The target is bacterial elongation factor Ts.

Target sequence: MIDKIKQLREQTGISIAECKKALEKTNGDMEKAMEALRERSRELVDKKAGAETKEGIIESYIHSNSKIGALVELNCQTDFVALNQDFRALAKDLAMQIAATEVENIDDLLAHPFIKDPSKTIQDLINESIAKLGENIKISKFVRFAI

Starting minibinder: SKMLKELKKDIKEVEKAIKKAEKEIDDGVISEIMIVLDKYKKYMSPKSLKELKKIIKAVEKLRKMDDVDTYKKEWRKLSKAGLKLLKKLAKENE

Predicted structure:
Amino acid sequence: MIDKIKQLREQTGISIAECKKALEKTNGDMEKAMEALRERSRELVDKKAGAETKEGIIESYIHSNSKIGALVELNCQTDFVALNQDFRALAKDLAMQIAATEVENIDDLLAHPFIKDPSKTIQDLINESIAKLGENIKISKFVRFAI
Amino acid sequence: SKMLKELKKDIKEVEKAIKKAEKEIDDGVISEIMIVLDKYKKYMSPKSLKELKKIIKAVEKLRKMDDVDTYKKEWRKLSKAGLKLLKKLAKENE
């Protein structure tokens, strides 16, 4: 029970209390609970989608060969999330993705499979973070350098 | 003032959200409170900013709690603490 609840939280970003409720309502059926929580995650993301994101961080990645690098501006609603470790880890993953995949614009980046887990798009990663952190999150801009 | 009027409106909306979520803990309510606290943090005294920092740390711990009963208890404590801080700010600016 508790291990199933933790797995649901890790995969959806939804609180442990709501994950427990979903598992109980589906009589321990993980697939049905996951479906319910994905729907809940979409509701949370939609609720936040119009919110302005005036806080954030700039994060960088320089590849080990020193010939490829990227900067990304990742925005959120409060500086509390901007300083959060999970948010900063997301920004680092995005900078690495931009450096590795040579995407042309934000729409291409969002649609691109995540290099660390190709079963997810970059949009999926952002949506998971919105659900976990409870704030709208947007990629504002990025640059990539290669020599 | 315009700030105080807006703050009092936001406090009312936070109170309503907490009350609506009281029976069934809603993930979004803590985040709504934190967004409102951030909106007004620049008007807070140094003492209130210290309390805000404590609330921020507690919210981060809440997100990582593995026990549902502990989570619910801390959720209620934090929603009440956040609302209290906003009300204190309103009173200080009357």
């Amino acid at each position: 029970m508790i291990d199933k609840i933790k797995q649901l939280r890790e995969q959806t970003g939804i609180s442990i209390a709501e994950c427990k409720k979903a598992l109980e309502k589906t009589n321990g059926d993980m697939e049905k609970a996951m479906e319910a929580l994905r729907e809940r995650s979409r509701e949370l993301v939609d609720k936040k989608a119009g919110a302005e994101t005036k806080e954030g961080i700039i994060e960088s990645y320089i590849h080990s060969n020193s010939k490829i690098g990227a900067l990304v501006e990742l925005n959120c609603q409060t500086d509390f999330v901007a300083l959060n470790q999970d948010f900063r880890a997301l920004a680092k993953d995005l900078a690495m993705q931009i450096a590795a995949t040579e995407v042309e614009n934000i729409d291409d980046l969002l649609a691109h499979p995540f290099i660390k887990d190709p079963s997810k798009t970059i949009q999926d990663l952002i949506n998971e973070s919105i659900a976990k952190l409870g704030e709208n999150i947007k990629i504002s801009k990025f640059v990539r350098f290669a020599i | 003032s315009k700030m105080l009027k807006e703050l009092k409106k936001d406090i009312k909306e936070v109170e309503k959200a907490i009350k609506k979520a009281e029976k069934e803990i809603d993930d979004g309510v803590i985040s709504e409170i934190m967004i409102v606290l951030d909106k007004y943090k620049k008007y807070m005294s140094p003492k209130s900013l210290k309390e805000l920092k404590k609330i921020i740390k507690a919210v981060e711990k809440l997100r990582k709690m593995d026990d549902v009963d502990t989570y619910k208890k801390e959720w209620r404590k934090l929603s009440k603490a956040g609302l209290k801080l906003l009300k204190k700010l309103a009173k200080e600016n009357e």

Every structure and binding outcome described here is a computed prediction, with no measured affinity behind it.

## Mutant 1: D38N and Y71S

With D38N and Y71S, the binder ranks far lower than the starting design, which remains the parent. Binder Tyr71, in helix 4, lies against target Ser15, Ile16 and Ala17, whereas the small serine only grazes Ile16. Binder Asp26 also loses its salt bridge to target Arg40, and binder Asp27 its hydrogen bonds to Ser15. In helix 2, Asn38 keeps the aspartate's packing against target Thr78 and Phe80 while removing a negative charge near target Asp79. The missing aromatic ring is thus the likelier cause, though neither mutation is tested alone.

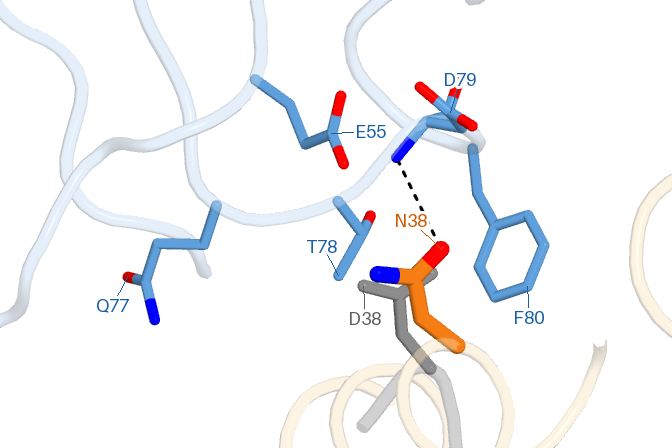
D38N beside target Thr78, Asp79 and Phe80, with the old side chain in gray, the new one in orange and target residues in blue. Each close-up shows one of several predicted models, with close polar atoms joined by dashes; only those that persist from model to model count as bonds in the text.

## Mutant 2: M34E, I56L and D67E

Together, M34E, I56L and D67E are predicted to impair binding severely. In the parent, Met34 of helix 2 and Ile56 of helix 3 both rest on target Phe80, while loop residue Asp67 just brushes target Ile16. The mutant cannot be placed reliably, so its contacts are unknown. A charged glutamate against the nonpolar Phe80 ring is a plausible problem, since the other mutations are conservative.

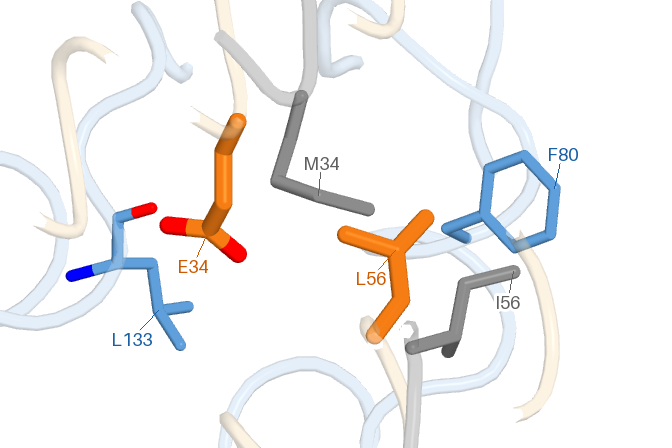
M34E and I56L with target Phe80 and Leu133.

## Mutant 3: D26R, E32K and I35L

The combination of D26R, E32K and I35L is much less likely to bind, by the model. The parent's loop residue Asp26 pairs with target Arg40; in helix 2, Glu32 pairs with target Lys47 and Ile35 contacts target Thr78 and Glu135. No dependable complex emerges for the mutant, but reversing both charges would be expected to turn attraction into repulsion.

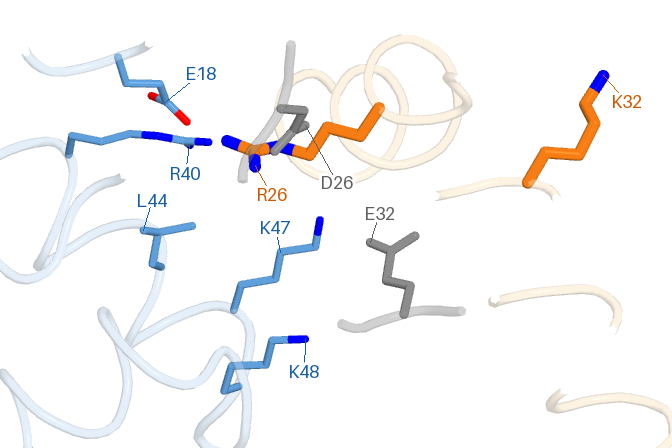
D26R and E32K laid onto the parent's pose, near target Glu18, Arg40 and Lys47.

## Mutant 4: E24D, G28D and M65I

The mutant carrying E24D, G28D and M65I ranks higher and becomes the parent. Binder Gly28, in helix 2, has no lasting contact with the target, but Asp28 leans on target Leu44 and forms salt bridges with Lys47 and Lys48. Asp24, in helix 1, keeps the salt bridge to target Lys21 and adds packing there. Loop residue Ile65 retains the backbone hydrogen bond to target Arg9, while binder Val68 loses its packing against target Ala17. The new carboxylate beside the lysine pair is the most evident explanation, although its share cannot be separated here.

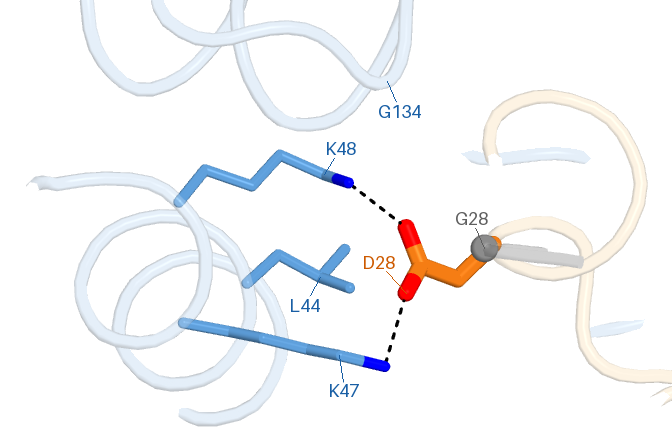
G28D with target Leu44, Lys47 and Lys48.

## Mutant 5: I35T, I56Y and R63K

Introducing I35T, I56Y and R63K is predicted to impair binding, so the parent stays. Binder position 35 touches the target only lightly, before and after. Tyr56 still meets target Phe80 and adds a hydrogen bond to Asp79, but the packing around Phe80 shifts from binder Asp38 and Leu52 to Val59 and Glu60. In helix 3, Arg63 lies against target Leu133, which Lys63 merely skims. Either the rearrangement or this looser contact could outweigh the new hydrogen bond.

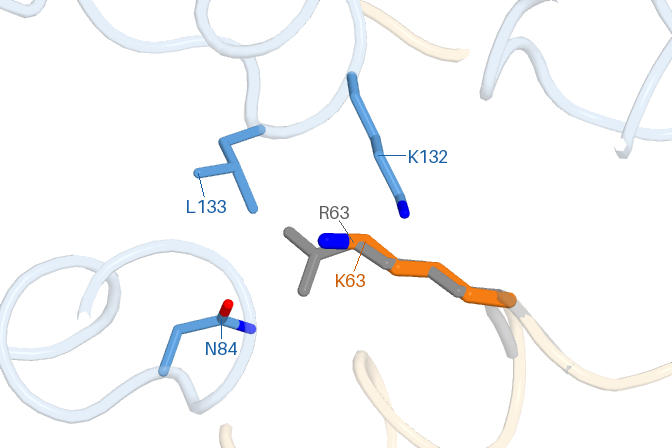
R63K near target Asn84, Lys132 and Leu133.

## Mutant 6: S31W and R63K

Pairing S31W with R63K gives a design that ranks far lower. The parent's small Ser31, in helix 2, sits against target Gly134, and its Arg63 against target Leu133. Such a close approach to a glycine probably leaves little room for tryptophan. The mutant's placement is too uncertain to confirm a clash, and R63K may contribute too.

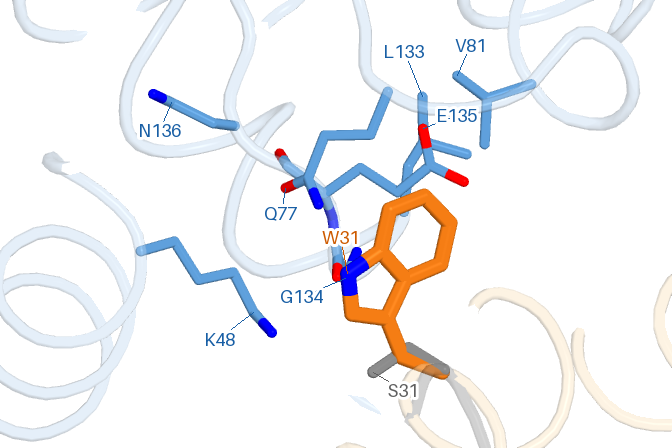
S31W overlaid on the parent's pose, among target Lys48, Leu133, Gly134 and Glu135.

## Mutant 7: M34D, I35G and I56M

By the model, M34D, I35G and I56M make binding far less likely. The parent's Met34 and Ile56 cover target Phe80, and the mutant has no credible bound arrangement to compare. Aspartate, like glutamate earlier, would bring a charge to this nonpolar contact. Binder Ile35 makes only glancing contacts, but a flexible glycine there may also destabilize helix 2.

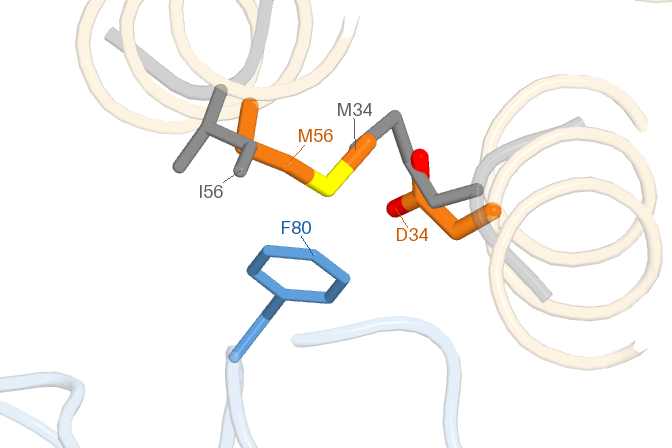
I56M and M34D beside target Phe80.

## Mutant 8: D26Y, D38I and R63V

D26Y, D38I and R63V are predicted to impair binding greatly. All replace charged binder residues at the interface: Asp26 bridges to target Arg40, Asp38 rests on target Thr78 and Phe80, and Arg63 lies along target Leu133. Tyrosine cannot supply that salt bridge, and valine has much less reach than arginine. Without a trustworthy structure for the mutant, the loss cannot be assigned to any one mutation.

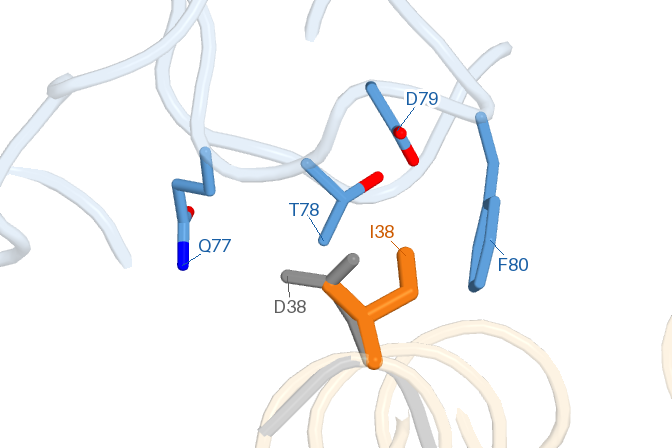
D38I laid onto the parent's pose, with target Thr78, Asp79 and Phe80.

## Mutant 9: I25N and M34I

With I25N and M34I, the design is more likely to bind, by the model, and both mutations are carried forward. Binder loop residue Ile25 contacts target Ala17, whereas Asn25 only brushes target Glu18 and Lys21. Binder Val68 regains its packing against Ala17, and binder Asp24 loses its packing and salt bridge with Lys21. Ile34 meets target Phe80 as methionine does, keeping that contact nonpolar, unlike the acids tried there. These exchanges do not clearly account for the gain.

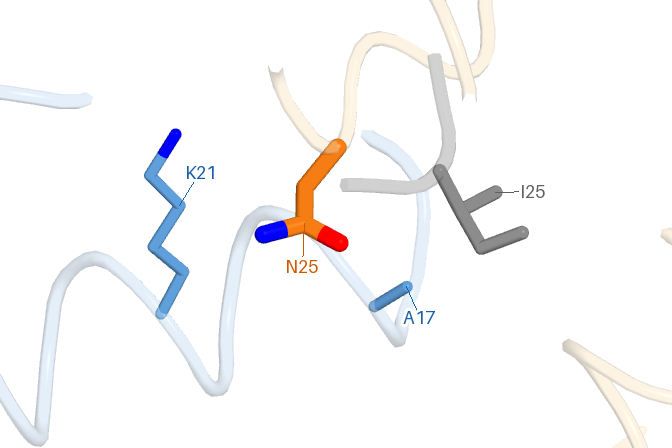
I25N with target Ala17 and Lys21.

## Mutant 10: I56E

On its own, I56E ranks far below the parent. Binder Ile56 presses against target Phe80, and with glutamate there the model finds no convincing way to dock the binder. Burying a carboxylate means stripping away its water, and a phenyl ring offers little in return. This single mutation suggests that a negative charge is poorly tolerated at this spot.

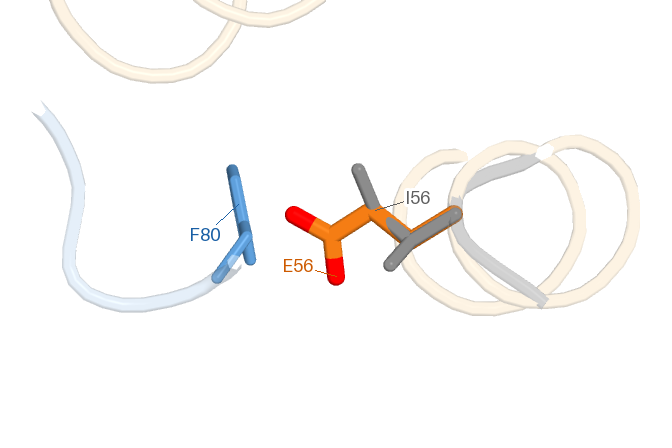
I56E superimposed on the parent's pose, next to target Phe80.

## Mutant 11: Y71R

Y71R leaves the design much less likely to bind, by the model. The parent's Tyr71 spans target Ser15, Ile16 and Ala17, while the arginine mutant has no reliably predicted contacts. Arginine is large, but also flexible and charged. Taken with the earlier serine mutant, this suggests that the patch favors a broad aromatic surface and that size alone is insufficient.

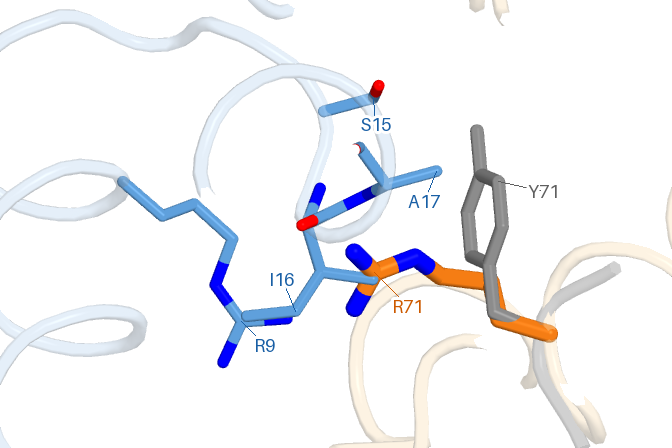
Y71R laid onto the parent's pose, with target Arg9, Ser15, Ile16 and Ala17.

## Mutant 12: I65L

I65L is predicted to improve binding, and this mutant becomes the parent. Isoleucine and leucine at this binder loop position make the same backbone hydrogen bond to target Arg9, so the contacts do not explain the result. Leucine branches farther from the backbone and might suit the loop's shape better, but that is conjecture.

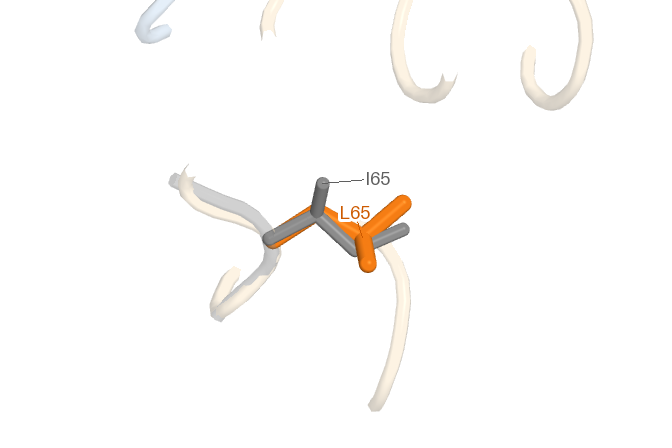
I65L, with no target residue close enough to be drawn.

## Mutant 13: E32Q

The E32Q mutant ranks lower and is set aside. Binder Glu32 forms a salt bridge with target Lys47, which Gln32 hardly touches. Binder Ser31 and Asp27 also lose hydrogen bonds to target Lys48 and Ser15, respectively. Gains elsewhere, including a restored salt bridge from binder Asp24 to target Lys21, evidently do not compensate. Because glutamine has nearly the shape of glutamate, the comparison points to the charge as what matters.

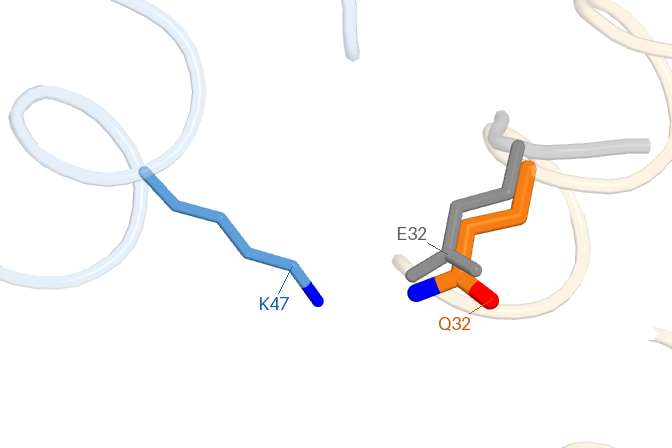
E32Q beside target Lys47.

## Mutant 14: D28G and D66S

Combining D28G and D66S is predicted to impair binding, and neither is kept. Returning binder position 28 to glycine removes the contacts with target Leu44, Lys47 and Lys48. Binder loop residue Asp66 lies against target Lys6 and forms salt bridges with Lys6 and Arg9, whereas Ser66 offers only a hydrogen bond to Arg9. Binder Val68 and Lys72 also lose their packing against target Ala17. Weaker charge pairing is the likely cause, though the two sites cannot be weighed separately.

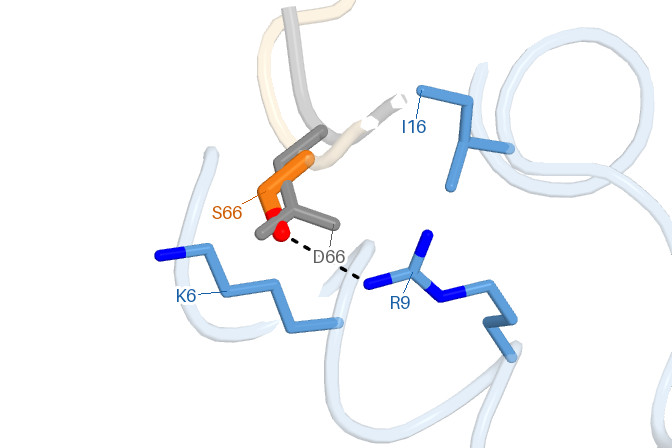
D66S near target Lys6, Arg9 and Ile16.

## Mutant 15: R63I

R63I makes binding less likely, by the model, so the parent is retained. Binder Arg63 rests on target Leu133, hydrogen-bonds to the backbone of Lys132 and Leu133, and uses its own backbone to bond with target Arg9. Ile63 only packs against Lys132. A short hydrocarbon side chain cannot donate hydrogen bonds, and the lysine and valine mutants, though they carry other mutations, also fit a preference for arginine.

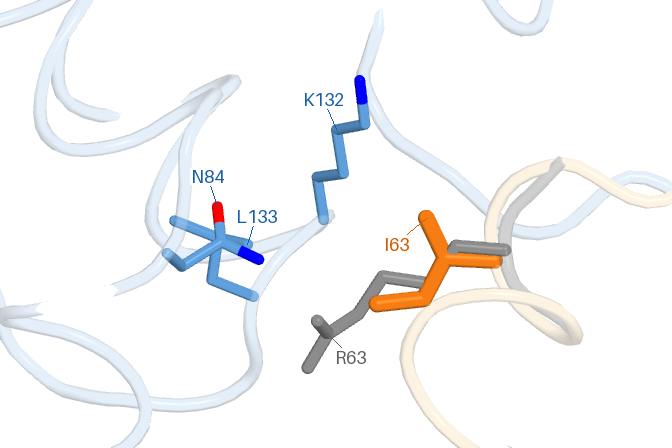
R63I with target Asn84, Lys132 and Leu133.

## What the target favors

The best design is mutant 12, which ranks far higher than the start and has a confidently predicted interface. It differs from the start by E24D, I25N, G28D, M34I and M65L.

Final sequence: SKMLKELKKDIKEVEKAIKKAEKDNDDDVISEIIIVLDKYKKYMSPKSLKELKKIIKAVEKLRKLDDVDTYKKEWRKLSKAGLKLLKKLAKENE

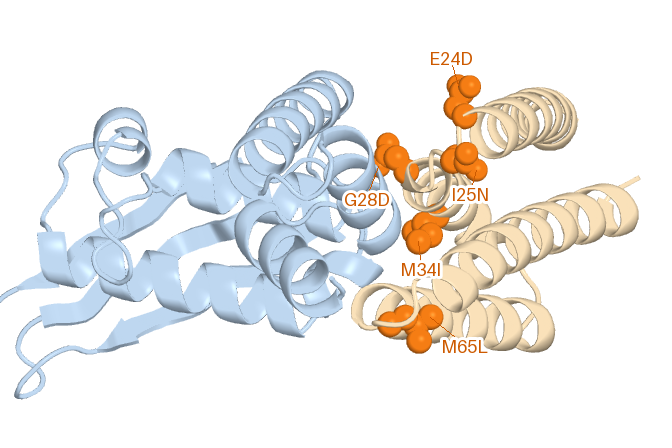
The final complex, with the target in pale blue, the binder in pale orange and the side chains that differ from the start as orange spheres.

The predictions favor nonpolar side chains around target Phe80, supplied by binder Ile34, Leu52 and Ile56, with Asp38 packing alongside and Lys41 pairing with target Asp79. Binder Val68 and the aromatic Tyr71 cover another patch at target Ile16 and Ala17.

They also favor acids facing the target's basic residues: binder Asp26 for Arg40, Asp28 for Lys47 and Lys48, Glu32 for Lys47, and Asp66 for Lys6 and Arg9. Along target Lys132 to Gly134, binder Arg63 and the small Ser31 provide packing and hydrogen bonds to the backbone. Leucine is preferred to isoleucine at binder position 65, for reasons that remain unclear.

The clearest things to avoid in the binder, judging from single mutations, are an acid at 56, arginine in place of Tyr71, loss of the charge at 32 and a short nonpolar residue at 63. Combined mutations argue less directly against acids at 34, bulk at 31 and removing or reversing the charges at 26, 28 and 66.